# Designing a minibinder against a Kamptonema cupin

The binder covers a strand of the target that is rich in aromatic and basic side chains, along with a neighboring strand and the adjoining loops. The target is a cupin domain-containing protein from Kamptonema, possibly just one domain of it, and the binder is a 90-residue miniprotein.

Target sequence: MKSLPILEKTAIDSGEIVNVSPSQTLDNHVHASTEYMMVLEGELELAMQNPKIGWWYRKICVSGECYEIRPGWVHHVTNLSGERDAMIQRFYE

Starting binder: MARKFTPVEPGSSVYKSFPDGNDIIEIEVTLLENGNFRVEYVRTYPDGSEDEEEYYVSENELDKVPDDARELVKQFIEFIKEEAEKEAAQ

Predicted structure:
């Protein structure tokens, strides 16, 4: 599970809009920059793995809110709806 | 624009899974609105059947949960405290 690449994200990559289909989990990734994830539509479960102790922190993220994902935390999002798309916009610093 | 850190709010949880012999243990600890914890402890046997225990405990009642779950609850409590300290310091 820990063979995922470390992705370098910069300001050029900021603003990416990603659609998350019903029941889809986007792949795990990790990066050295801080990510700010805005939920544009729907709701998602954000799962982040604490790099220090290795357990997974899970949180429901709701439309209209922005969530900070710290550098070094492996993370993914899952659209828990079986019927509706969710949409996020990602920003990196 | 207002930023929302990833604070620990009621409904947030921590999860851990590991083998125990031929069985799989899964533990999930959820922070509840009242500040207590829901602890779900699931053992899955090789034939796919499951035993599940569910506990509702305060931080002062951790002796009521299995040892593996107790450790996870302690780690979550420490994380909650650390995050609260960071928020207070900004």
């Amino acid at each position: 599970m820990k063979s995922l690449p470390i992705l370098e994200k910069t300001a050029i990559d900021s603003g990416e809009i990603v659609n998350v289909s019903p029941s889809q989990t986007l792949d795990n990734h990790v990066h050295a920059s801080t990510e700010y994830m805005m939920v544009l539509e729907g709701e998602l479960e954000l799962a982040m793995q604490n790099p220090k102790i290795g357990w997974w922190y899970r949180k429901i993220c709701v439309s209209g809110e922005c969530y900070e994902i710290r550098p070094g935390w492996v993370h993914h999002v899952t659209n828990l709806s079986g019927e509706r798309d969710a949409m996020i916009q990602r920003f990196y610093e | 624009m207002a930023r929302k850190f990833t604070p620990v709010e009621p409904g947030s949880s921590v999860y851990k899974s590991f083998p125990d012999g031929n069985d799989i243990i899964e533990i999930e600890v959820t922070l509840l609105e009242n500040g207590n914890f829901r602890v779900e402890y699931v053992r899955t046997y090789p034939d796919g059947s499951e035993d599940e225990e569910e506990y509702y405990v305060s931080e002062n009642e951790l002796d009521k949960v299995p040892d593996d779950a107790r450790e996870l609850v302690k780690q979550f409590i420490e994380f909650i405290k650390e995050e609260a300290e960071k928020e207070a310091a900004q």

Every structure and outcome here is a computed view of the interface, and none is a lab measurement.

At the start, the binder's first strand pairs with the target through backbone hydrogen bonds, from S13 to target R58 and from Y15 to target W56. Binder V14, L72, Q75 and F79 gather around target W55 and Y57. The binder's N-terminal loop reaches target K59 and E68, and the far end of its helix meets target R70.

Each variant is built on the template, meaning the best design so far, and compared with it. All mutations are in the binder.

## The helix and the N-terminal loop

For the R3->K + S12->V + K86->E variant, the predicted strength of binding shrinks. It has no reliable docked structure, so its contacts can't be read. In the template, R3 has no lasting contact, S12 hydrogen-bonds to target Y57, and K86 sits near the like-charged target R70. Valine can't make serine's side-chain hydrogen bond, but the blame can't be pinned on any one mutation. The template stays.

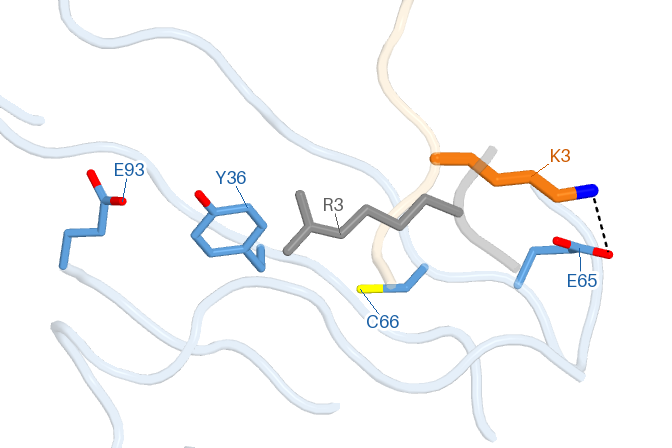
R3->K near target Y36, E65, C66 and E93, with the old side chain in gray, the new one in orange and target residues in blue. Here and below, any dashes link polar atoms that lie close in one sampled model; a bond that most other predictions lack is treated as absent in the text.

L72->I + E82->H is worth a look, because it is predicted to impair binding. Both sites are in the helix, where L72 rests against target W55 and E82 has no regular partner. Again the docking is uncertain. Isoleucine branches close to the backbone and may fit the tryptophan less well, though histidine could also contribute. Neither is kept.

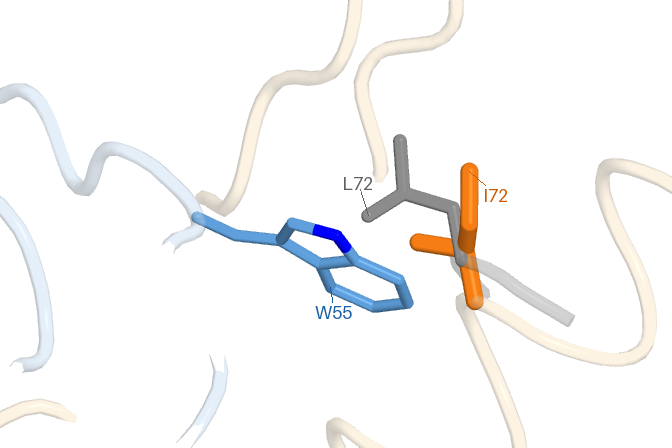
L72->I beside target W55.

With E83->D in place, the binder underperforms the template in the prediction. E83 forms a salt bridge with target R70, and the variant can't be placed with confidence. Aspartate keeps the charge, but it is shorter and less comfortable in a helix, either of which might matter. E83 stays.

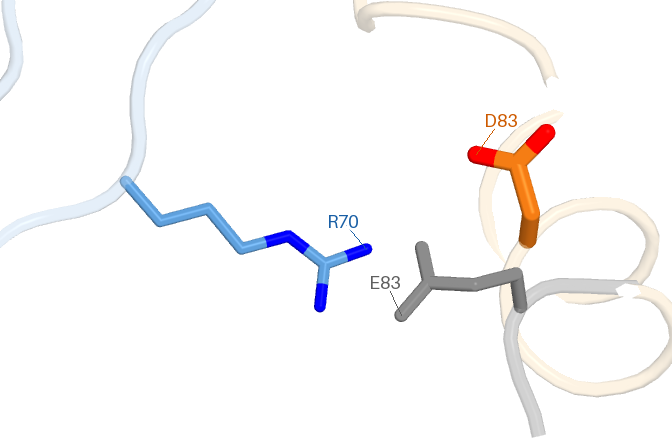
E83->D beside target R70.

Next is F5->N + T6->Y, and the binder is predicted to outperform the template. In the N-terminal loop, N5 replaces phenylalanine's contact with target E68 with a hydrogen bond to that residue's backbone. T6 only grazes target K59, whereas Y6 lies against target E68 and R70 and hydrogen-bonds to R70. Side chains that can hydrogen-bond plausibly suit this charged patch. The pair goes into the template.

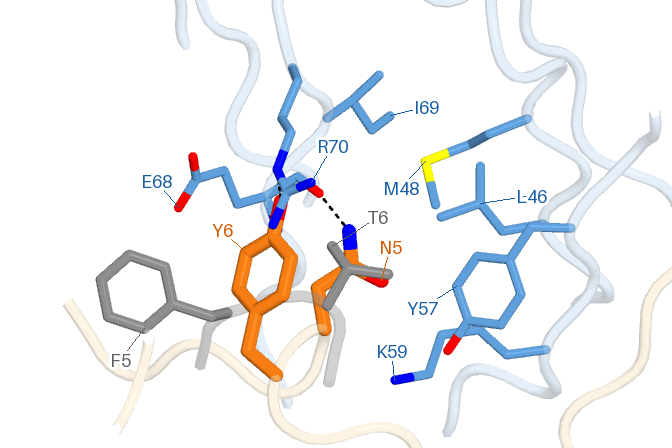
F5->N + T6->Y near target Y57, K59, E68 and R70.

## The paired strand

Versus the template, S12->D + V14->I + Y15->E is predicted to bind better. D12 keeps the hydrogen bond to target Y57 and adds a salt bridge to target K59. I14 covers target W55 and Y57, as valine does. E15 preserves the backbone pairing and trades tyrosine's packing for a salt bridge to target R58.

Binder P7 also gains a backbone hydrogen bond to target K59, while the new N5 and Y6 hydrogen bonds and binder E28's bridge to target R58 drop out. Acids facing a basic strand are a reasonable explanation for the net gain. All three mutations carry forward.

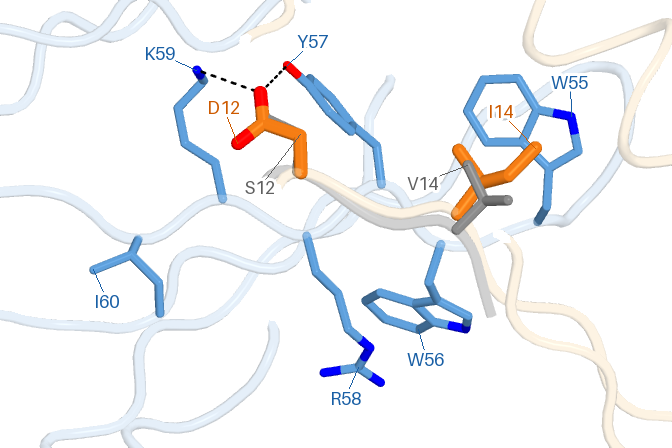
S12->D and V14->I along target W55, Y57, R58 and K59.

Basically, E15->F leaves predicted binding about where it is. Phenylalanine keeps the backbone pairing and lies against target W56 and R58. The salt bridge from position 15 goes, but binder E28 resumes its own with target R58, which may compensate. The template keeps E15.

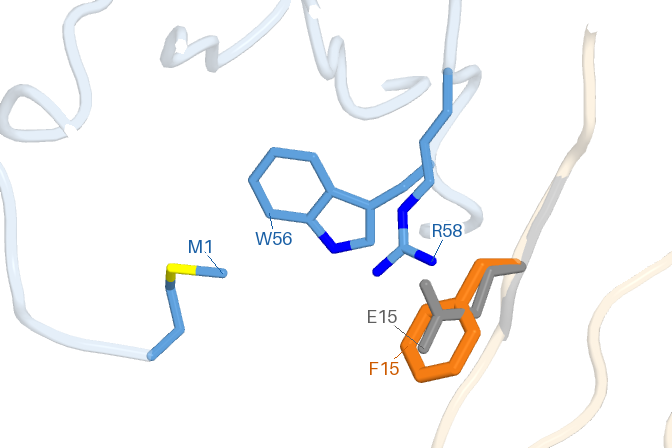
E15->F beside target W56 and R58.

For the S13->W + I14->V + E15->W variant, computed binding weakens. W13 adds contact with target E45 and R58, and V14 still covers target W55 and Y57. W15 touches target W56 but leaves R58, with no replacement salt bridge, and binder P7 loses its hydrogen bond to target K59. The extra aromatic bulk apparently doesn't repay those losses, and the set is dropped.

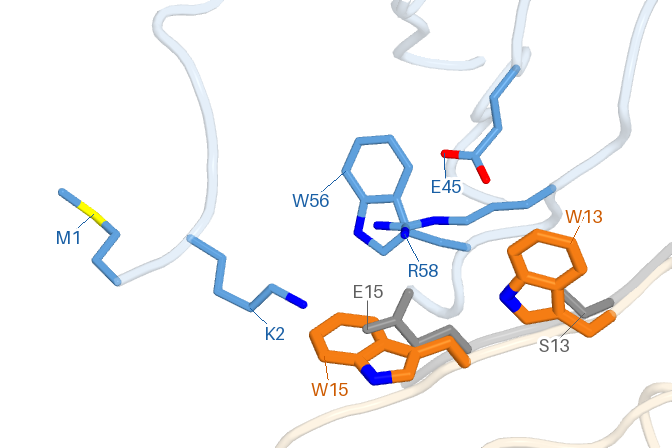
S13->W and E15->W near target E45, W56 and R58.

E15->V + Q75->N is worth a look, because it hardly moves predicted binding. V15 stays paired and touches target R58, and binder E28 again supplies the salt bridge. In the helix, N75 still contacts target W55 but gives up glutamine's hydrogen bond to it and the contact with target I53. Those interactions seem dispensable here. The template is unchanged.

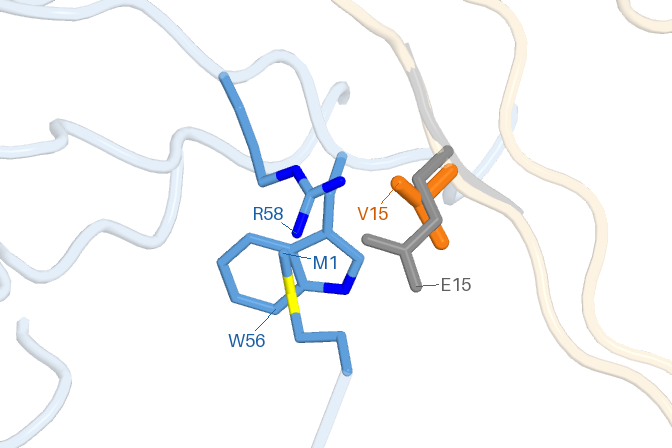
E15->V beside target W56 and R58.

With I14->V in place, the binder is predicted to match the template. Both side chains sit against target W55 and Y57, so isoleucine's extra carbon seems to add little. That suggests the earlier gain on this strand comes from positions 12 and 15, and the loss in the tryptophan variant from the tryptophans. I14 stays.

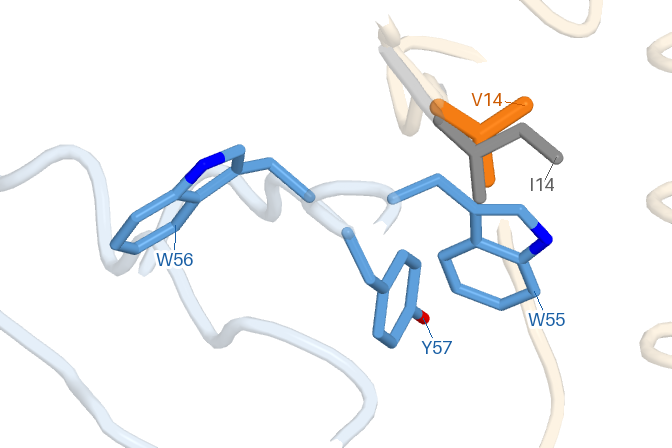
I14->V against target W55, W56 and Y57.

## The helix end and the aromatic patch

Now take K86->R, where the modelled binder outperforms the template. Lysine at the helix end offers only a positive charge close to target R70. Arginine has the same charge, but it also lies against R70 and forms a salt bridge with target E68. Its longer reach and flat guanidinium group probably make this possible. R86 joins the template.

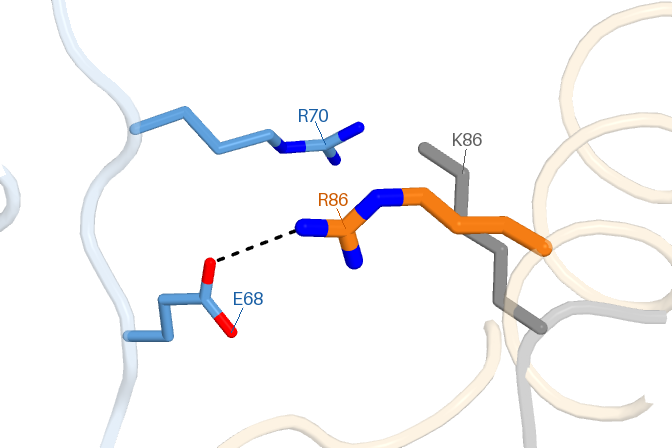
K86->R beside target E68 and R70.

Versus the template, P7->V + R86->W is predicted to bind far worse. Loop position 7 only brushes target Y57 and K59 with either residue. W86 makes no sustained contact, so the bridge to target E68 and the packing with R70 disappear. That is the visible loss, although removing proline could also loosen the loop. Both are discarded.

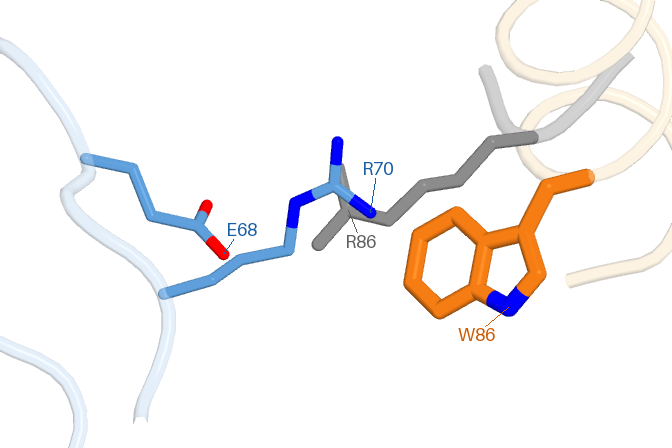
R86->W near target E68 and R70.

Basically, I14->L pushes predicted binding upward. Leucine touches the same target W55 and Y57, and binder Q75 even loses its hydrogen bond to W55, so the contacts don't explain the gain. Leucine branches farther from the backbone than isoleucine or valine and may settle better against the rings. L14 is carried forward.

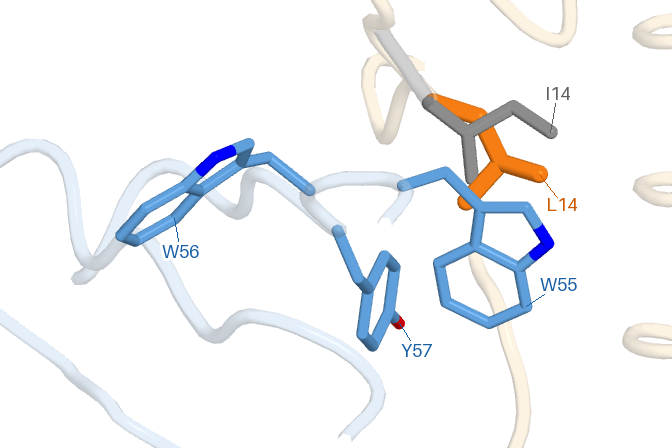
I14->L against target W55, W56 and Y57.

For the L14->F + R86->N variant, the predicted strength of binding shrinks sharply. F14 still meets target W55 and Y57, while the short, neutral N86 loses arginine's contacts with target E68 and R70. This again points toward position 86, but phenylalanine may also be too bulky at 14. The template stays.

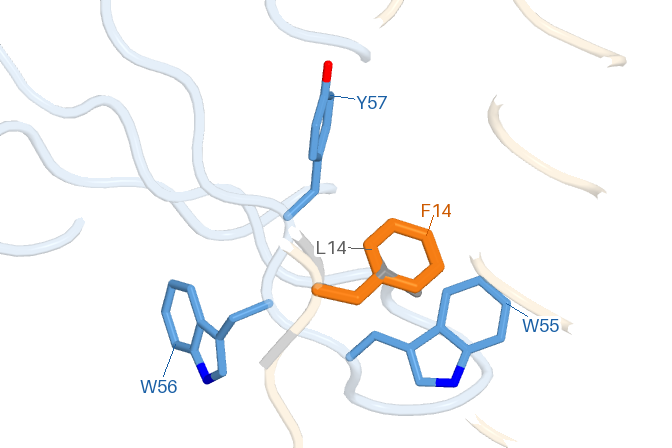
L14->F against target W55, W56 and Y57.

V65->L + E83->M is worth a look, because it improves computed binding. Binder position 65 is in a loop and has no persistent target contact either way. M83 gives up the salt bridge to target R70 and only skims it, and some packing by binder Y6, F79 and R86 is lost.

The gains are in the N-terminal loop. Binder K4 now touches target Y36, while N5 hydrogen-bonds to target E65 and pairs with the backbone of target C66. The effect looks indirect and can't be assigned to either mutation. It does suggest that aspartate's earlier trouble at 83 involves more than a missing salt bridge. Both enter the template, in which binder E82 bridges to target R70.

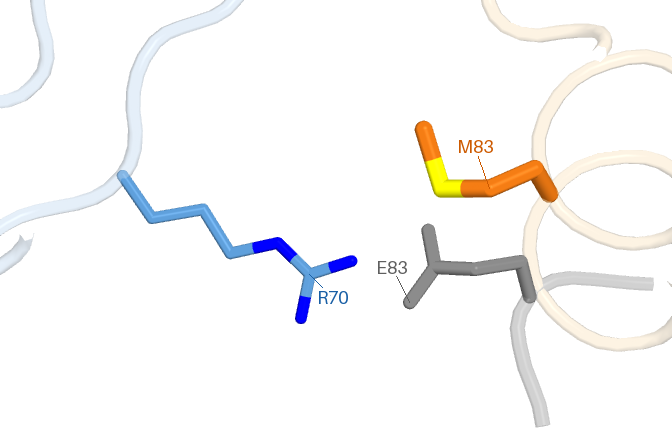
E83->M beside target R70.

## Around the rim of the interface

With K4->M + E82->Y in place, the binder is predicted to fall far below the template. M4 touches target Y36 and C66, as lysine does. Y82 lies against target R70 but can't form glutamate's salt bridge, and binder N5 loses its hold on target E65, C66 and Y67. Regained contacts from binder Q75 and R86 apparently don't make up for this. Neither mutation is kept.

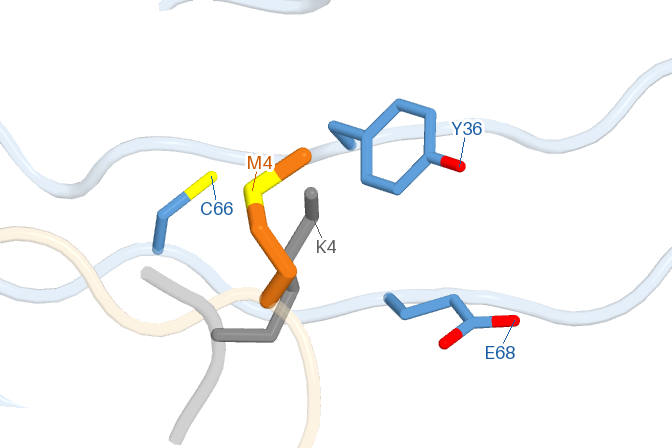
K4->M near target Y36, C66 and E68.

Next comes A2->K + E15->A, and the modelled binder underperforms the template. K2 makes much less contact with target C66 than alanine does. A15 keeps the backbone pairing but loses target R58, and binder E28 doesn't step in. Binder R3 gains a salt bridge to target E68, yet N5 loses its hydrogen bonds to target E65 and C66. Either mutation could be responsible, and both are dropped.

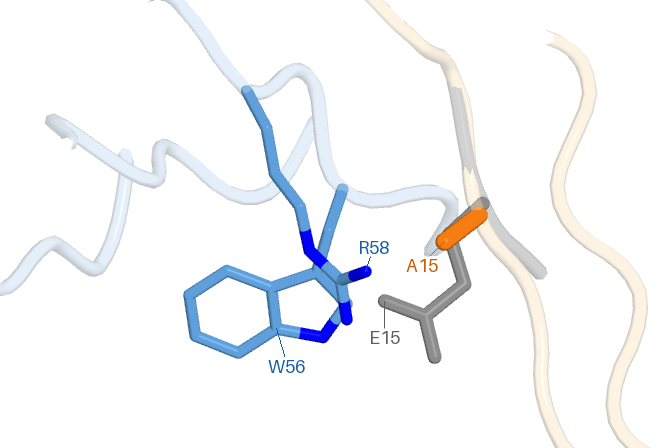
E15->A beside target W56 and R58.

Versus the template, K4->M + P7->F is expected to bind about equally well. M4 extends its contact from target Y36 and C66 to Y67 and E68, and F7 keeps the backbone hydrogen bond to target K59. Binder F76 picks up target Y57, while D12 loses a hydrogen bond to the target I60 backbone. Methionine's harmlessness here makes E82->Y the likelier cause of the earlier drop. The template stays.

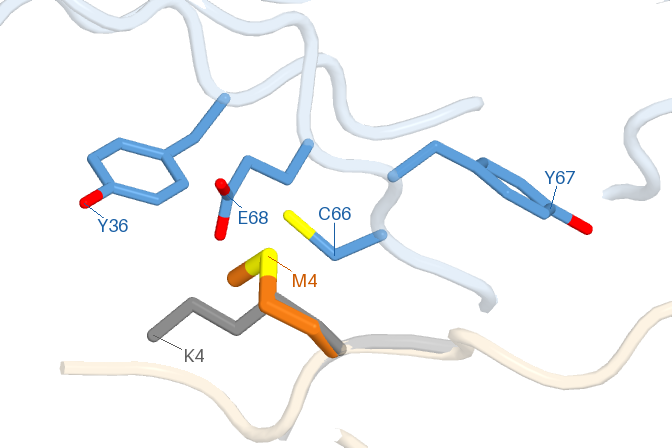
K4->M near target Y36, C66, Y67 and E68.

Basically, L14->Q + K16->A + R86->Q pushes predicted binding steeply downward. Polar Q14 keeps target W55 but loses Y57, and A16 touches W55 as lysine does. Q86 hydrogen-bonds to target R70 but has no salt bridge to E68. Binder N5 and Y6 also lose their hydrogen bonds, despite a new bridge from binder E9 to target K59. The damage may have several sources, and none of the three is kept.

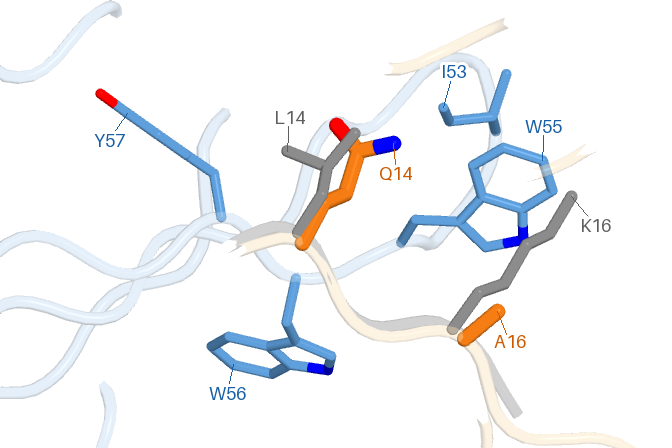
L14->Q and K16->A near target I53, W55, W56 and Y57.

For the L72->V variant, the computed strength of binding falls a long way. Valine no longer makes lasting contact with target W55. The N-terminal loop rearranges too: binder M1 meets target M38 and C66, while N5 trades target E65 and C66 for the E68 backbone. Together with the isoleucine variant, this suggests that leucine's reach and shape help seat the whole binder. L72 stays.

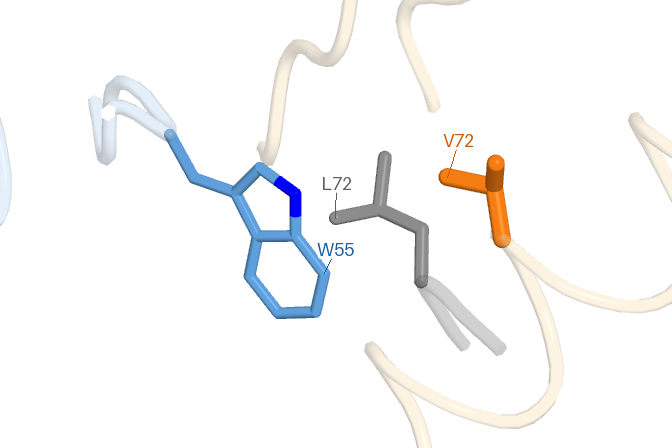
L72->V beside target W55.

## What this target wants

The best design is the template that comes out of V65->L + E83->M. It is predicted to bind far better than the start, with a confidently modelled interface. Its mutations are F5->N + T6->Y + S12->D + V14->L + Y15->E + V65->L + E83->M + K86->R.

Final binder: MARKNYPVEPGDSLEKSFPDGNDIIEIEVTLLENGNFRVEYVRTYPDGSEDEEEYYVSENELDKLPDDARELVKQFIEFIKEMAEREAAQ

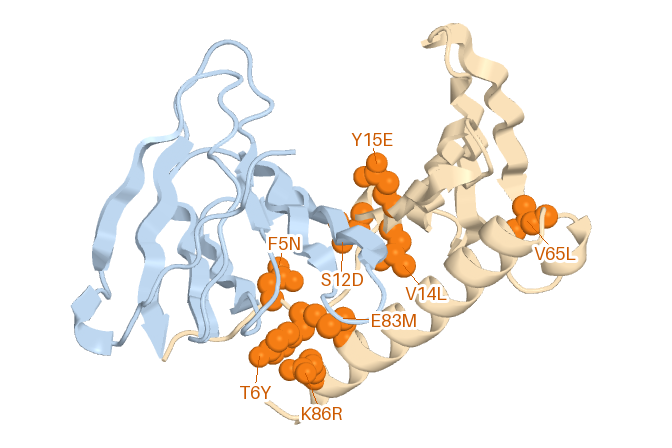
The final complex, with the target in pale blue, the binder in pale orange and side chains that differ from the start as orange spheres.

The predictions favor a strand paired with target W56 and R58 through the backbones of binder positions 15 and 13, next to a hydrophobic cover over target W55 and Y57. Leucine is the preferred residue at both 14 and 72. Binder F79 also belongs to that cover, though it is never varied.

Around this core, they favor complementary charges: binder D12 for target K59, E82 for target R70 and R86 for target E68. Position 15 accepts glutamate, phenylalanine or valine, each with target R58 held in a salt bridge by either E15 or binder E28. In the loop, they favor the N5 and Y6 pair, with N5 hydrogen-bonded to target E65 and C66. Every variant that loses that anchor does worse.

The clearest things to avoid are valine at 72 and aspartate at 83, each unfavorable on its own. With less certainty, because other mutations come along, the predictions also discourage isoleucine at 72, phenylalanine or glutamine at 14, tryptophans in the paired strand, alanine at 15, and giving up E82 or R86.